# Fitting a helical minibinder to a purine NTP pyrophosphatase

This site poses a problem of mixed chemistry: aromatic and aliphatic side chains lie among glycines and charged groups, so a binder must cover greasy surface while accommodating the charges beside it. The target was the non-canonical purine NTP pyrophosphatase of an unclassified Candidatus Saccharibacteria organism.

Target sequence: MSMLLFATTNSRKITEANATLSDYDIVVEPIKLDIDEIQHRDPAEIAKAKARSAYKVINKPVVVSDTSWSIPALGGFPGGYMKDVSAWFKPSDWTSLMADKQDRTINCHEHIAYFDGEQLQHFESTYKGVIINEARGIVSEDESIEQVAILYGDKTMAEQKSDGGIASAGEVLEHWRQFGEWYSNLA

Starting minibinder, 67 residues: MSEIEKILKEAEELPPEFLELFLKLFEIFKKRVKKHGESEEKLVEMARFVLTIAKAAAPIAEEKARQ

The predicted pose of the binder on its target:
């Protein structure tokens, strides 16, 4: 069983990573790092920069994740500006923006980046969901989009955190499966 | 002319529904930037991003209207 540092404080991401990566005999151990996240139009560049910054601090192989959301009816907003959007938007901002939109599609883009001082690798998957008209569930202030987004089932992401639910295998975990397959074959 | 004034002038050329989207997003960001003490550079960066989004949405609406 391989131990790998995962620079995150998000307990759900840690649980999901370990649930998926156990199939590859990989266990991630969380580590809290104070890293300035860049803003960039391309979320992949955000994830890669985060991995390099994490490695610079701990000088050990590390994996990071980064979640961004895009809404087709809003031209892809918020995209790569999730850090600022997460810090500033209330649930009512989301419902107000979407009040008159027929296309309720929202895409959740999950990114994983790995850096060990020599190799920088990146994986991504997109999960299609729906924005609802009324916020449901409770999250921290900077995760308000999860109160209006349903990626699977009939509960918002915030409600699923509150229920202690685990995402169905393969529903929102393909990015971890891709990483696990790659990392288990790393020479 | 300031970068914000340039962006606002470009936004005025949008179709009305996309100008409305731009203005809603701009007011949200402006209020939050002011509250958090963020720099004017951050406001410019976000305003240009919002303008880019609104412009990307406008061609789709124009294409549908031509049908």
């Amino acid at each position: 069983m391989s131990m790998l540092l995962f620079a995150t404080t998000n307990s759900r991401k840690i649980t999901e990573a370990n649930a998926t990566l156990s199939d590859y005999d990989i266990v991630v151990e969380p580590i809290k790092l104070d890293i300035d996240e860049i803003q960039h139009r391309d979320p992949a560049e955000i994830a890669k920069a985060k991995a390099r910054s994490a490695y610079k601090v701990i000088n050990k192989p590390v994996v990071v994740s980064d979640t961004s959301w895009s809404i087709p009816a809003l031209g892809g907003f918020p995209g790569g500006y999730m850090k600022d959007v997460s810090a500033w938007f209330k649930p009512s901002d989301w419902t107000s923006l979407m009040a008159d939109k027929q296309d309720r599609t929202i895409n959740c883009h999950e990114h994983i980046a790995y850096f060990d001082g020599e190799q920088l690798q990146h994986f991504e998957s997109t999960y299609k969901g729906v924005i609802i008209n009324e916020a449901r569930g409770i999250v921290s202030e900077d995760e308000s989009i999860e109160q209006v987004a349903i990626l699977y089932g009939d509960k918002t992401m915030a409600e699923q955190k509150s229920d202690g639910g685990i995402a169905s295998a393969g529903e929102v975990l393909e990015h971890w499966r891709q990483f696990g397959e790659w990392y288990s074959n790393l020479a | 002319m300031s970068e914000i004034e340039k962006i606002l002038k470009e936004a005025e050329e949008l179709p009305p529904e996309f100008l409305e989207l731009f203005l809603k997003l701009f007011e949200i960001f402006k209020k939050r930037v002011k509250k958090h003490g963020e720099s004017e550079e951050k406001l410019v960066e976000m305003a240009r991003f919002v303008l880019t989004i609104a412009k990307a949405a406008a061609p789709i609406a124009e294409e549908k209207a031509r049908q």

Each round made one substitution in the incumbent, the best binder so far. All structures and outcomes were computed, and none was measured at the bench.

## 1. Valine 33 to alanine

Val33, on binder helix 2, only grazed the target's Trp88. Shortening it was predicted to be neutral, and valine stayed. Alanine made no persistent contact, suggesting that the original touch contributed little.

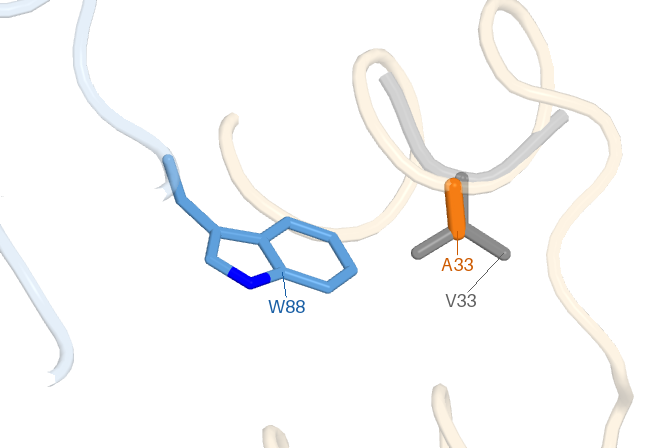
Valine 33 to alanine near target Trp88, with the old side chain gray, the new one orange and the target blue. The close-ups each come from a single predicted structure, whose polar contacts are dashed; the text goes by what most predictions agree on, which may be fewer bonds.

## 2. Isoleucine 28 to tyrosine

Ile28, also on helix 2, rested against target Phe89 and Asp93. Tyrosine was predicted to destabilize the complex and was rejected. The variant could not be placed reliably, but a phenol ring may be too long for this space.

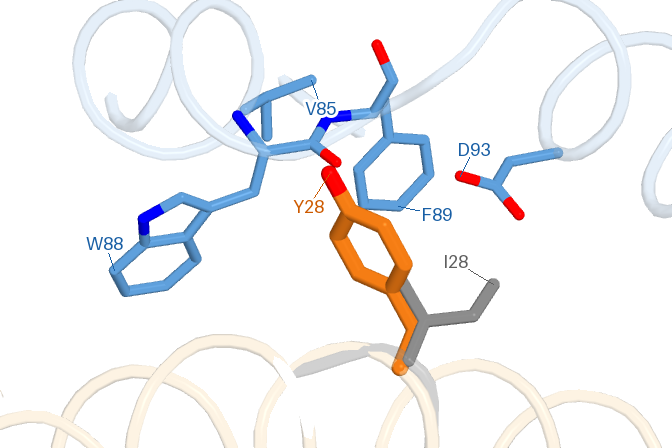
Isoleucine 28 to tyrosine, overlaid on the earlier pose, with target Val85, Trp88, Phe89 and Asp93.

## 3. Leucine 25 to phenylalanine

The binder's Leu25 nestled among target Phe77, Phe89 and Leu97. The phenylalanine variant was predicted to bind more weakly and was dropped. Its binding geometry was uncertain. Since both residues are hydrophobic, size or shape was the likelier difficulty.

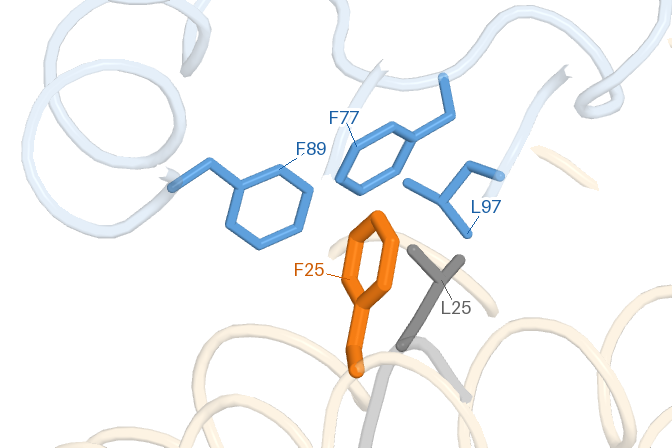
Leucine 25 to phenylalanine among target Phe77, Phe89 and Leu97.

## 4. Lysine 24 to isoleucine

Lys24 of helix 2 lay against target Leu97. Isoleucine was predicted to diminish binding, so lysine remained. No dependable arrangement emerged, though a stiff, branched residue may poorly replace a flexible chain that offers both hydrocarbon and a charged tip.

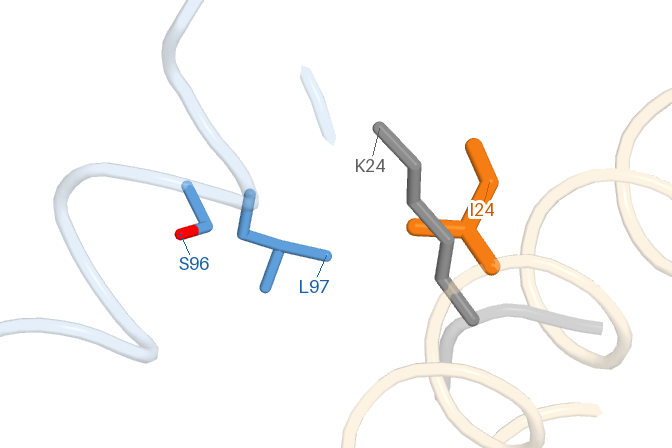
Lysine 24 to isoleucine beside target Ser96 and Leu97.

## 5. Methionine 46 to leucine

On binder helix 3, Met46 touched target Asp84 and Trp88. Leucine left predicted binding essentially unchanged and was not adopted. It kept only the tryptophan contact, which was probably the more useful one.

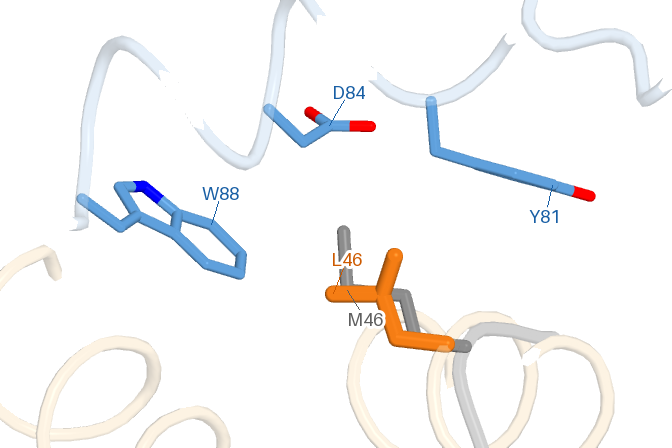
Methionine 46 to leucine with target Tyr81, Asp84 and Trp88.

## 6. Leucine 25 to tryptophan

This round returned to the leucine facing target Phe77, Phe89 and Leu97. Tryptophan was predicted to be deleterious and was discarded. As with phenylalanine, the complex could not be modelled convincingly, suggesting a hollow too tight for an aromatic ring.

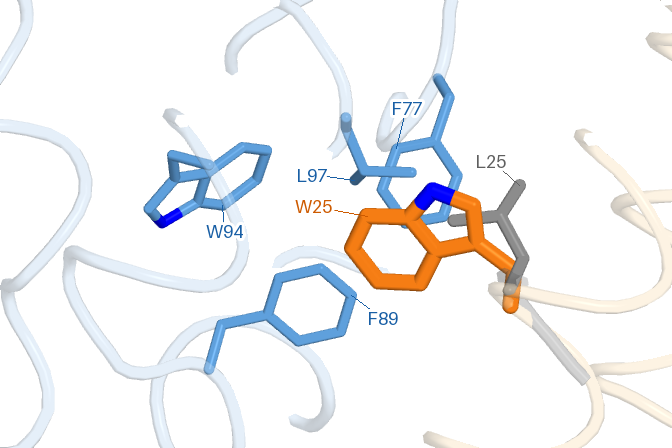
Leucine 25 to tryptophan, overlaid on the earlier pose, with target Phe77, Phe89, Trp94 and Leu97.

## 7. Glutamate 45 to alanine

Glu45 of helix 3 had no lasting contact with the target. Its replacement was predicted to be neutral, and the incumbent stood. Alanine made none either, so the position apparently mattered little to the interface.

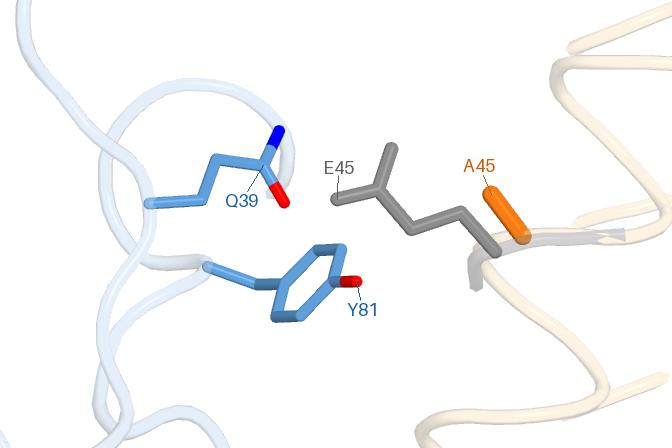
Glutamate 45 to alanine with target Gln39 and Tyr81.

## 8. Histidine 36 to leucine

The binder's His36 leaned on target Trp88. Predicted stability hardly moved with leucine, and histidine was retained. Leucine met the same residue, implying that covering it did not require an imidazole.

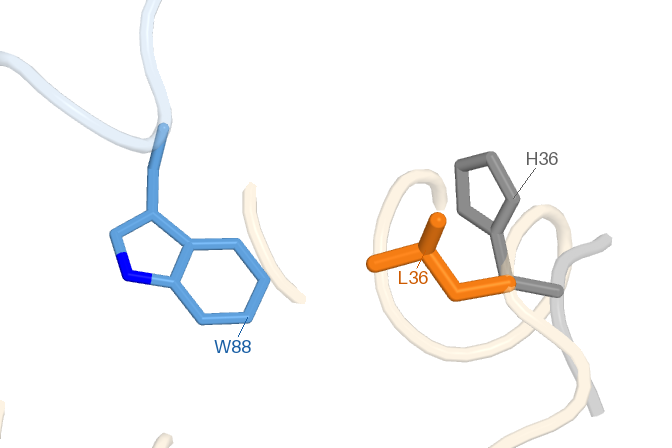
Histidine 36 to leucine beside target Trp88.

## 9. Arginine 32 to histidine

Binder Arg32 lay against target Trp88, hydrogen-bonded to its backbone and formed a salt bridge with target Asp93, close to the like charge of target Lys90. Histidine was predicted to bind about equally well and was not carried forward.

It preserved both tryptophan interactions and hydrogen-bonded to the aspartate, while helix 3 gained packing against target Tyr81 and Phe77. These gains and reduced repulsion may have offset the lost salt bridge.

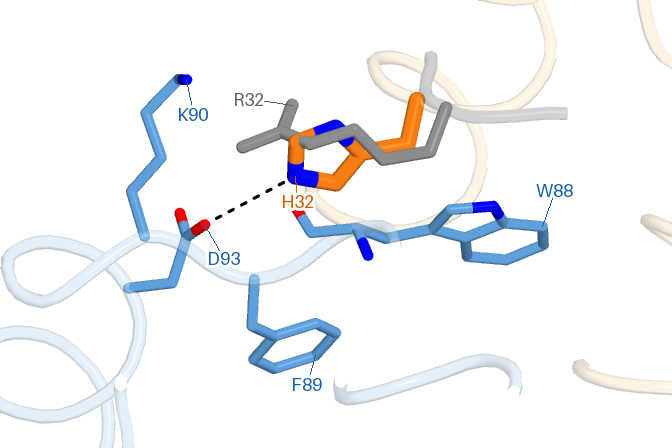
Arginine 32 to histidine with target Trp88, Phe89, Lys90 and Asp93.

## 10. Alanine 57 to glycine

Ala57 of helix 3 sat against Gly75 in a target loop. Removing its methyl group was predicted to be neutral, so alanine stayed. The binder shifted and glycine only brushed the loop, suggesting that the methyl had provided little anchorage.

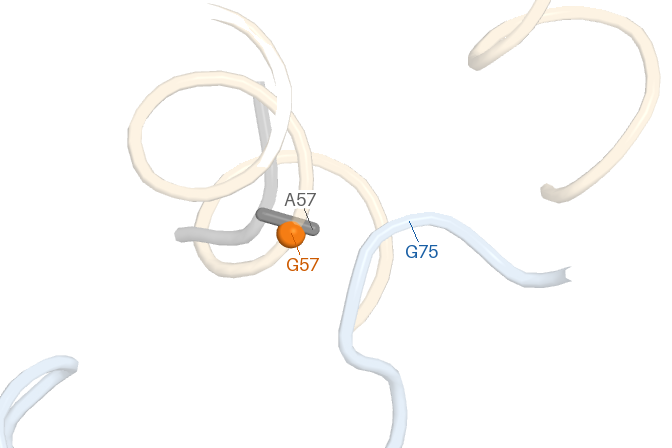
Alanine 57 to glycine near target Gly75.

## 11. Phenylalanine 49 to isoleucine

The binder's Phe49 met target Tyr81. Isoleucine made no appreciable difference to predicted binding and was set aside. It lost the tyrosine and merely skimmed target Asp84, so the aromatic pairing seemed dispensable in this design.

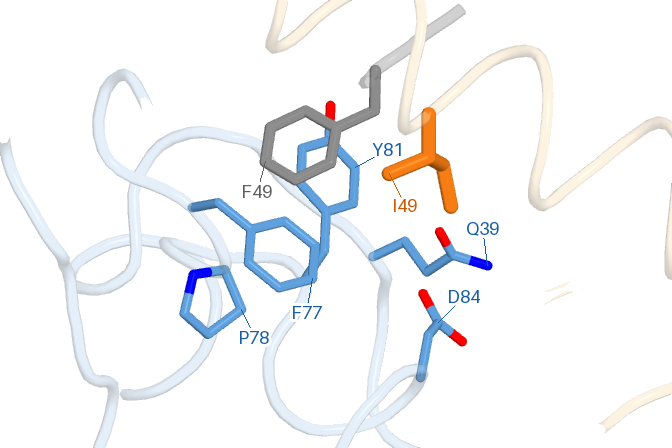
Phenylalanine 49 to isoleucine with target Gln39, Phe77, Pro78, Tyr81 and Asp84.

## 12. Lysine 35 to glutamate

Lys35, on helix 2, had no consistent partner on the target. Reversing its charge was predicted to boost binding greatly, and this variant became the incumbent.

Glu35 had no consistent partner in this model either. Elsewhere, binder Thr52 reached target Tyr81, and binder Arg32 lost its hydrogen bond to the target backbone. These contacts did not explain so large an effect. One possibility is electrostatic: position 35 lies a helical turn from Arg32, which was near target Lys90, and an acid could relieve that cluster of positive charge.

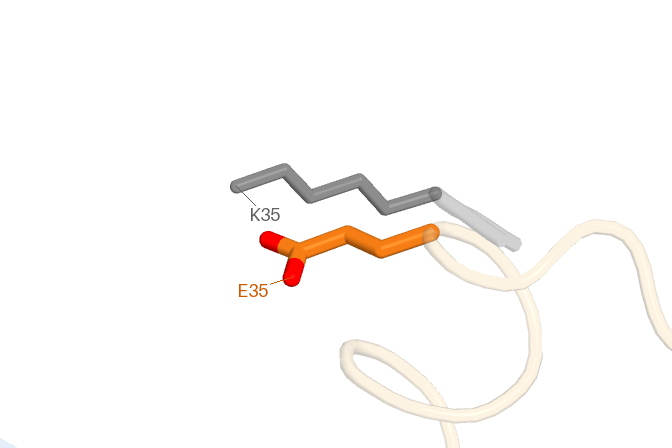
Lysine 35 to glutamate, with no target residue near enough to show.

## 13. Lysine 24 to phenylalanine

In the new incumbent, Lys24 touched target Leu97 and formed a salt bridge with target Asp100, near the target's Lys101. Phenylalanine was predicted to destabilize the complex severely and was rejected.

The ring contacted target Ser96 and Leu97, but the salt bridge disappeared. Binder Ile28 also lost target Leu97, and binder Phe29 lost target Val85. Together with the isoleucine result, this suggested that hydrophobic contact alone could not replace lysine's charge and flexibility.

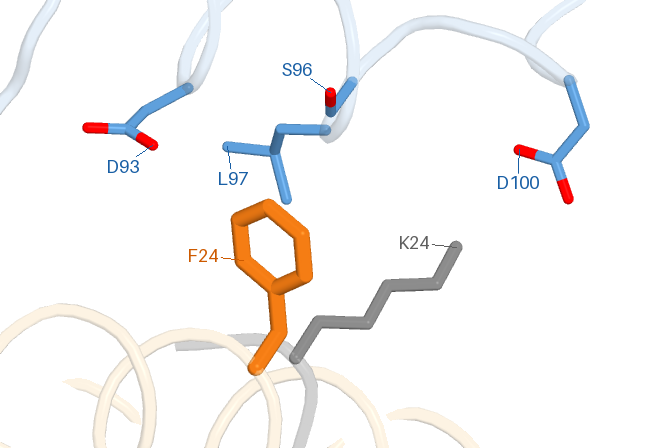
Lysine 24 to phenylalanine with target Asp93, Ser96, Leu97 and Asp100.

## 14. Alanine 57 to leucine

Binder Ala57 still touched only target Gly75. The leucine variant was predicted to bind more tightly and took over as incumbent.

Leu57 reached target Gly76 and Phe77, while binder Phe18 settled against target Gly75. Glycines leave backbone exposed, and leucine probably covered surface that neither alanine nor glycine could reach.

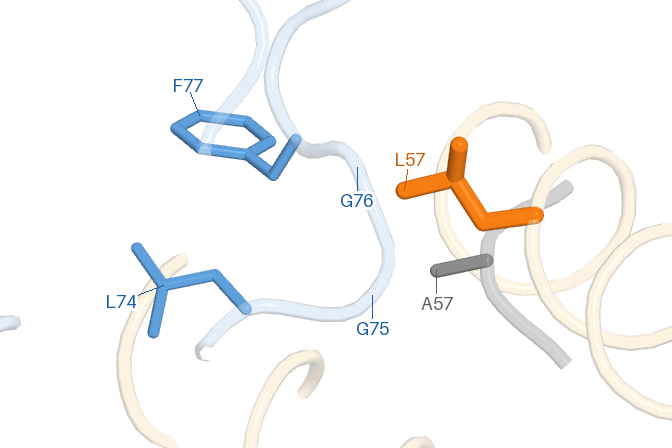
Alanine 57 to leucine beside target Leu74, Gly75, Gly76 and Phe77.

## 15. Proline 59 to glutamate

Pro59 sat within binder helix 3 without engaging the target. Glutamate was predicted to be beneficial and was kept.

Both Glu59 and the binder's existing Glu63 now formed salt bridges with target Arg41. Charge pairing was a likely cause, although removing a proline may also have regularized the helix, and this round could not separate the two.

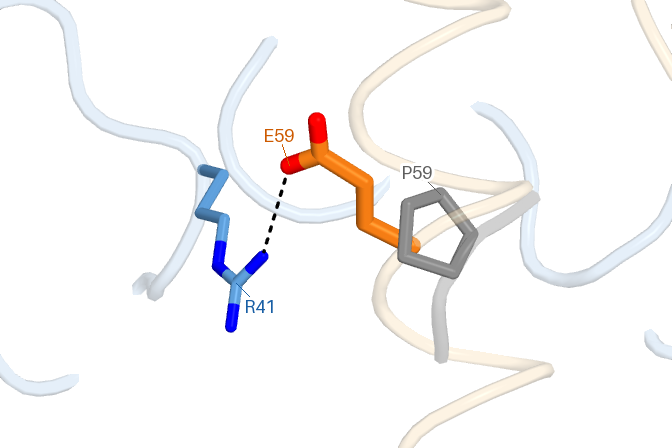
Proline 59 to glutamate near target Arg41.

## 16. Methionine 46 to valine

By now, binder Met46 contacted only target Trp88. Valine was predicted to be neutral, and methionine remained. Valine held that contact, though binder Phe49 lost target Gln39. As with leucine, modest hydrophobic cover seemed sufficient.

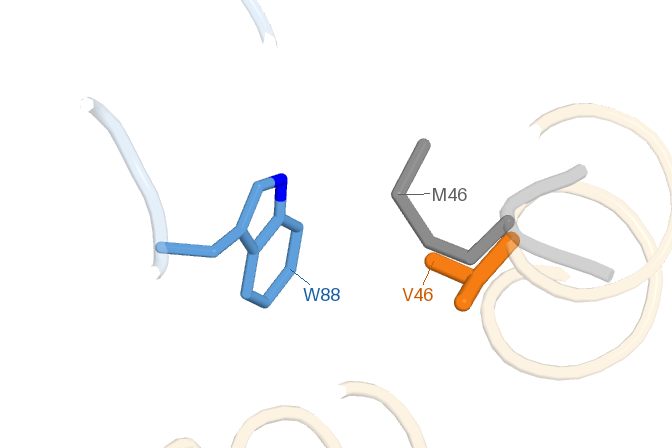
Methionine 46 to valine beside target Trp88.

## 17. Glutamate 20 to lysine

Glu20 of helix 2 lay near another acid, target Asp100. Lysine was predicted neither to boost nor to diminish binding, leaving the incumbent in place. It found no stable partner, and the repulsion it removed may have been weak in water.

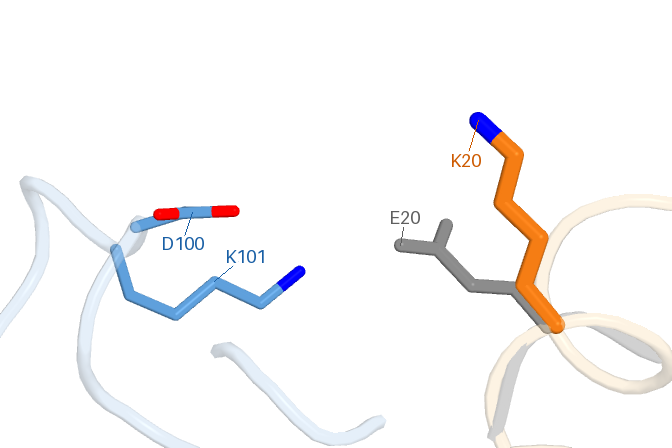
Glutamate 20 to lysine with target Asp100 and Lys101.

## What this target wants from a binder

The best design combined lysine 35 to glutamate, alanine 57 to leucine and proline 59 to glutamate, and was predicted to bind far more tightly than the start.

Final sequence: MSEIEKILKEAEELPPEFLELFLKLFEIFKKRVKEHGESEEKLVEMARFVLTIAKALAEIAEEKARQ

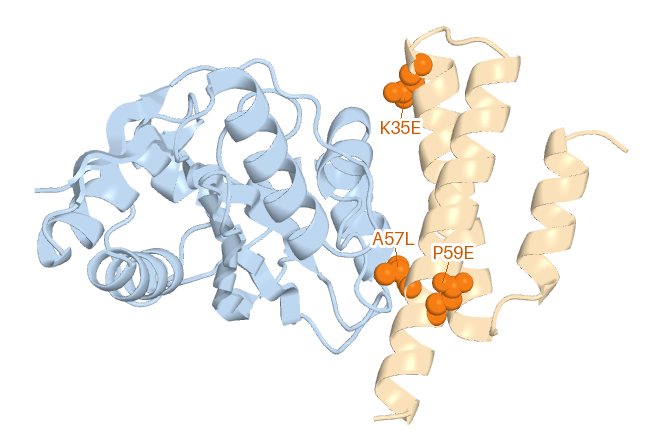
The final complex, with the target pale blue, the binder pale orange and the substituted side chains as orange spheres.

At the centre, the predictions favored medium-sized aliphatic residues: binder Leu25 and Ile28 together covered target Phe77, Phe89 and Leu97. They also favored leucine's reach at position 57, beside the target's glycine loop. Target Trp88 was surrounded by binder positions 29, 32, 33, 36, 42 and 46, a forgiving group in which every substitution tried was predicted to be neutral.

At the rim, they favored complementary charges: binder Lys24 opposite target Asp100, Glu59 and Glu63 opposite target Arg41, and Glu35, which in the final model formed a salt bridge with target Lys90. The choices to avoid, on these predictions, were aromatic rings at binder positions 25 and 28 and hydrophobic replacements for Lys24.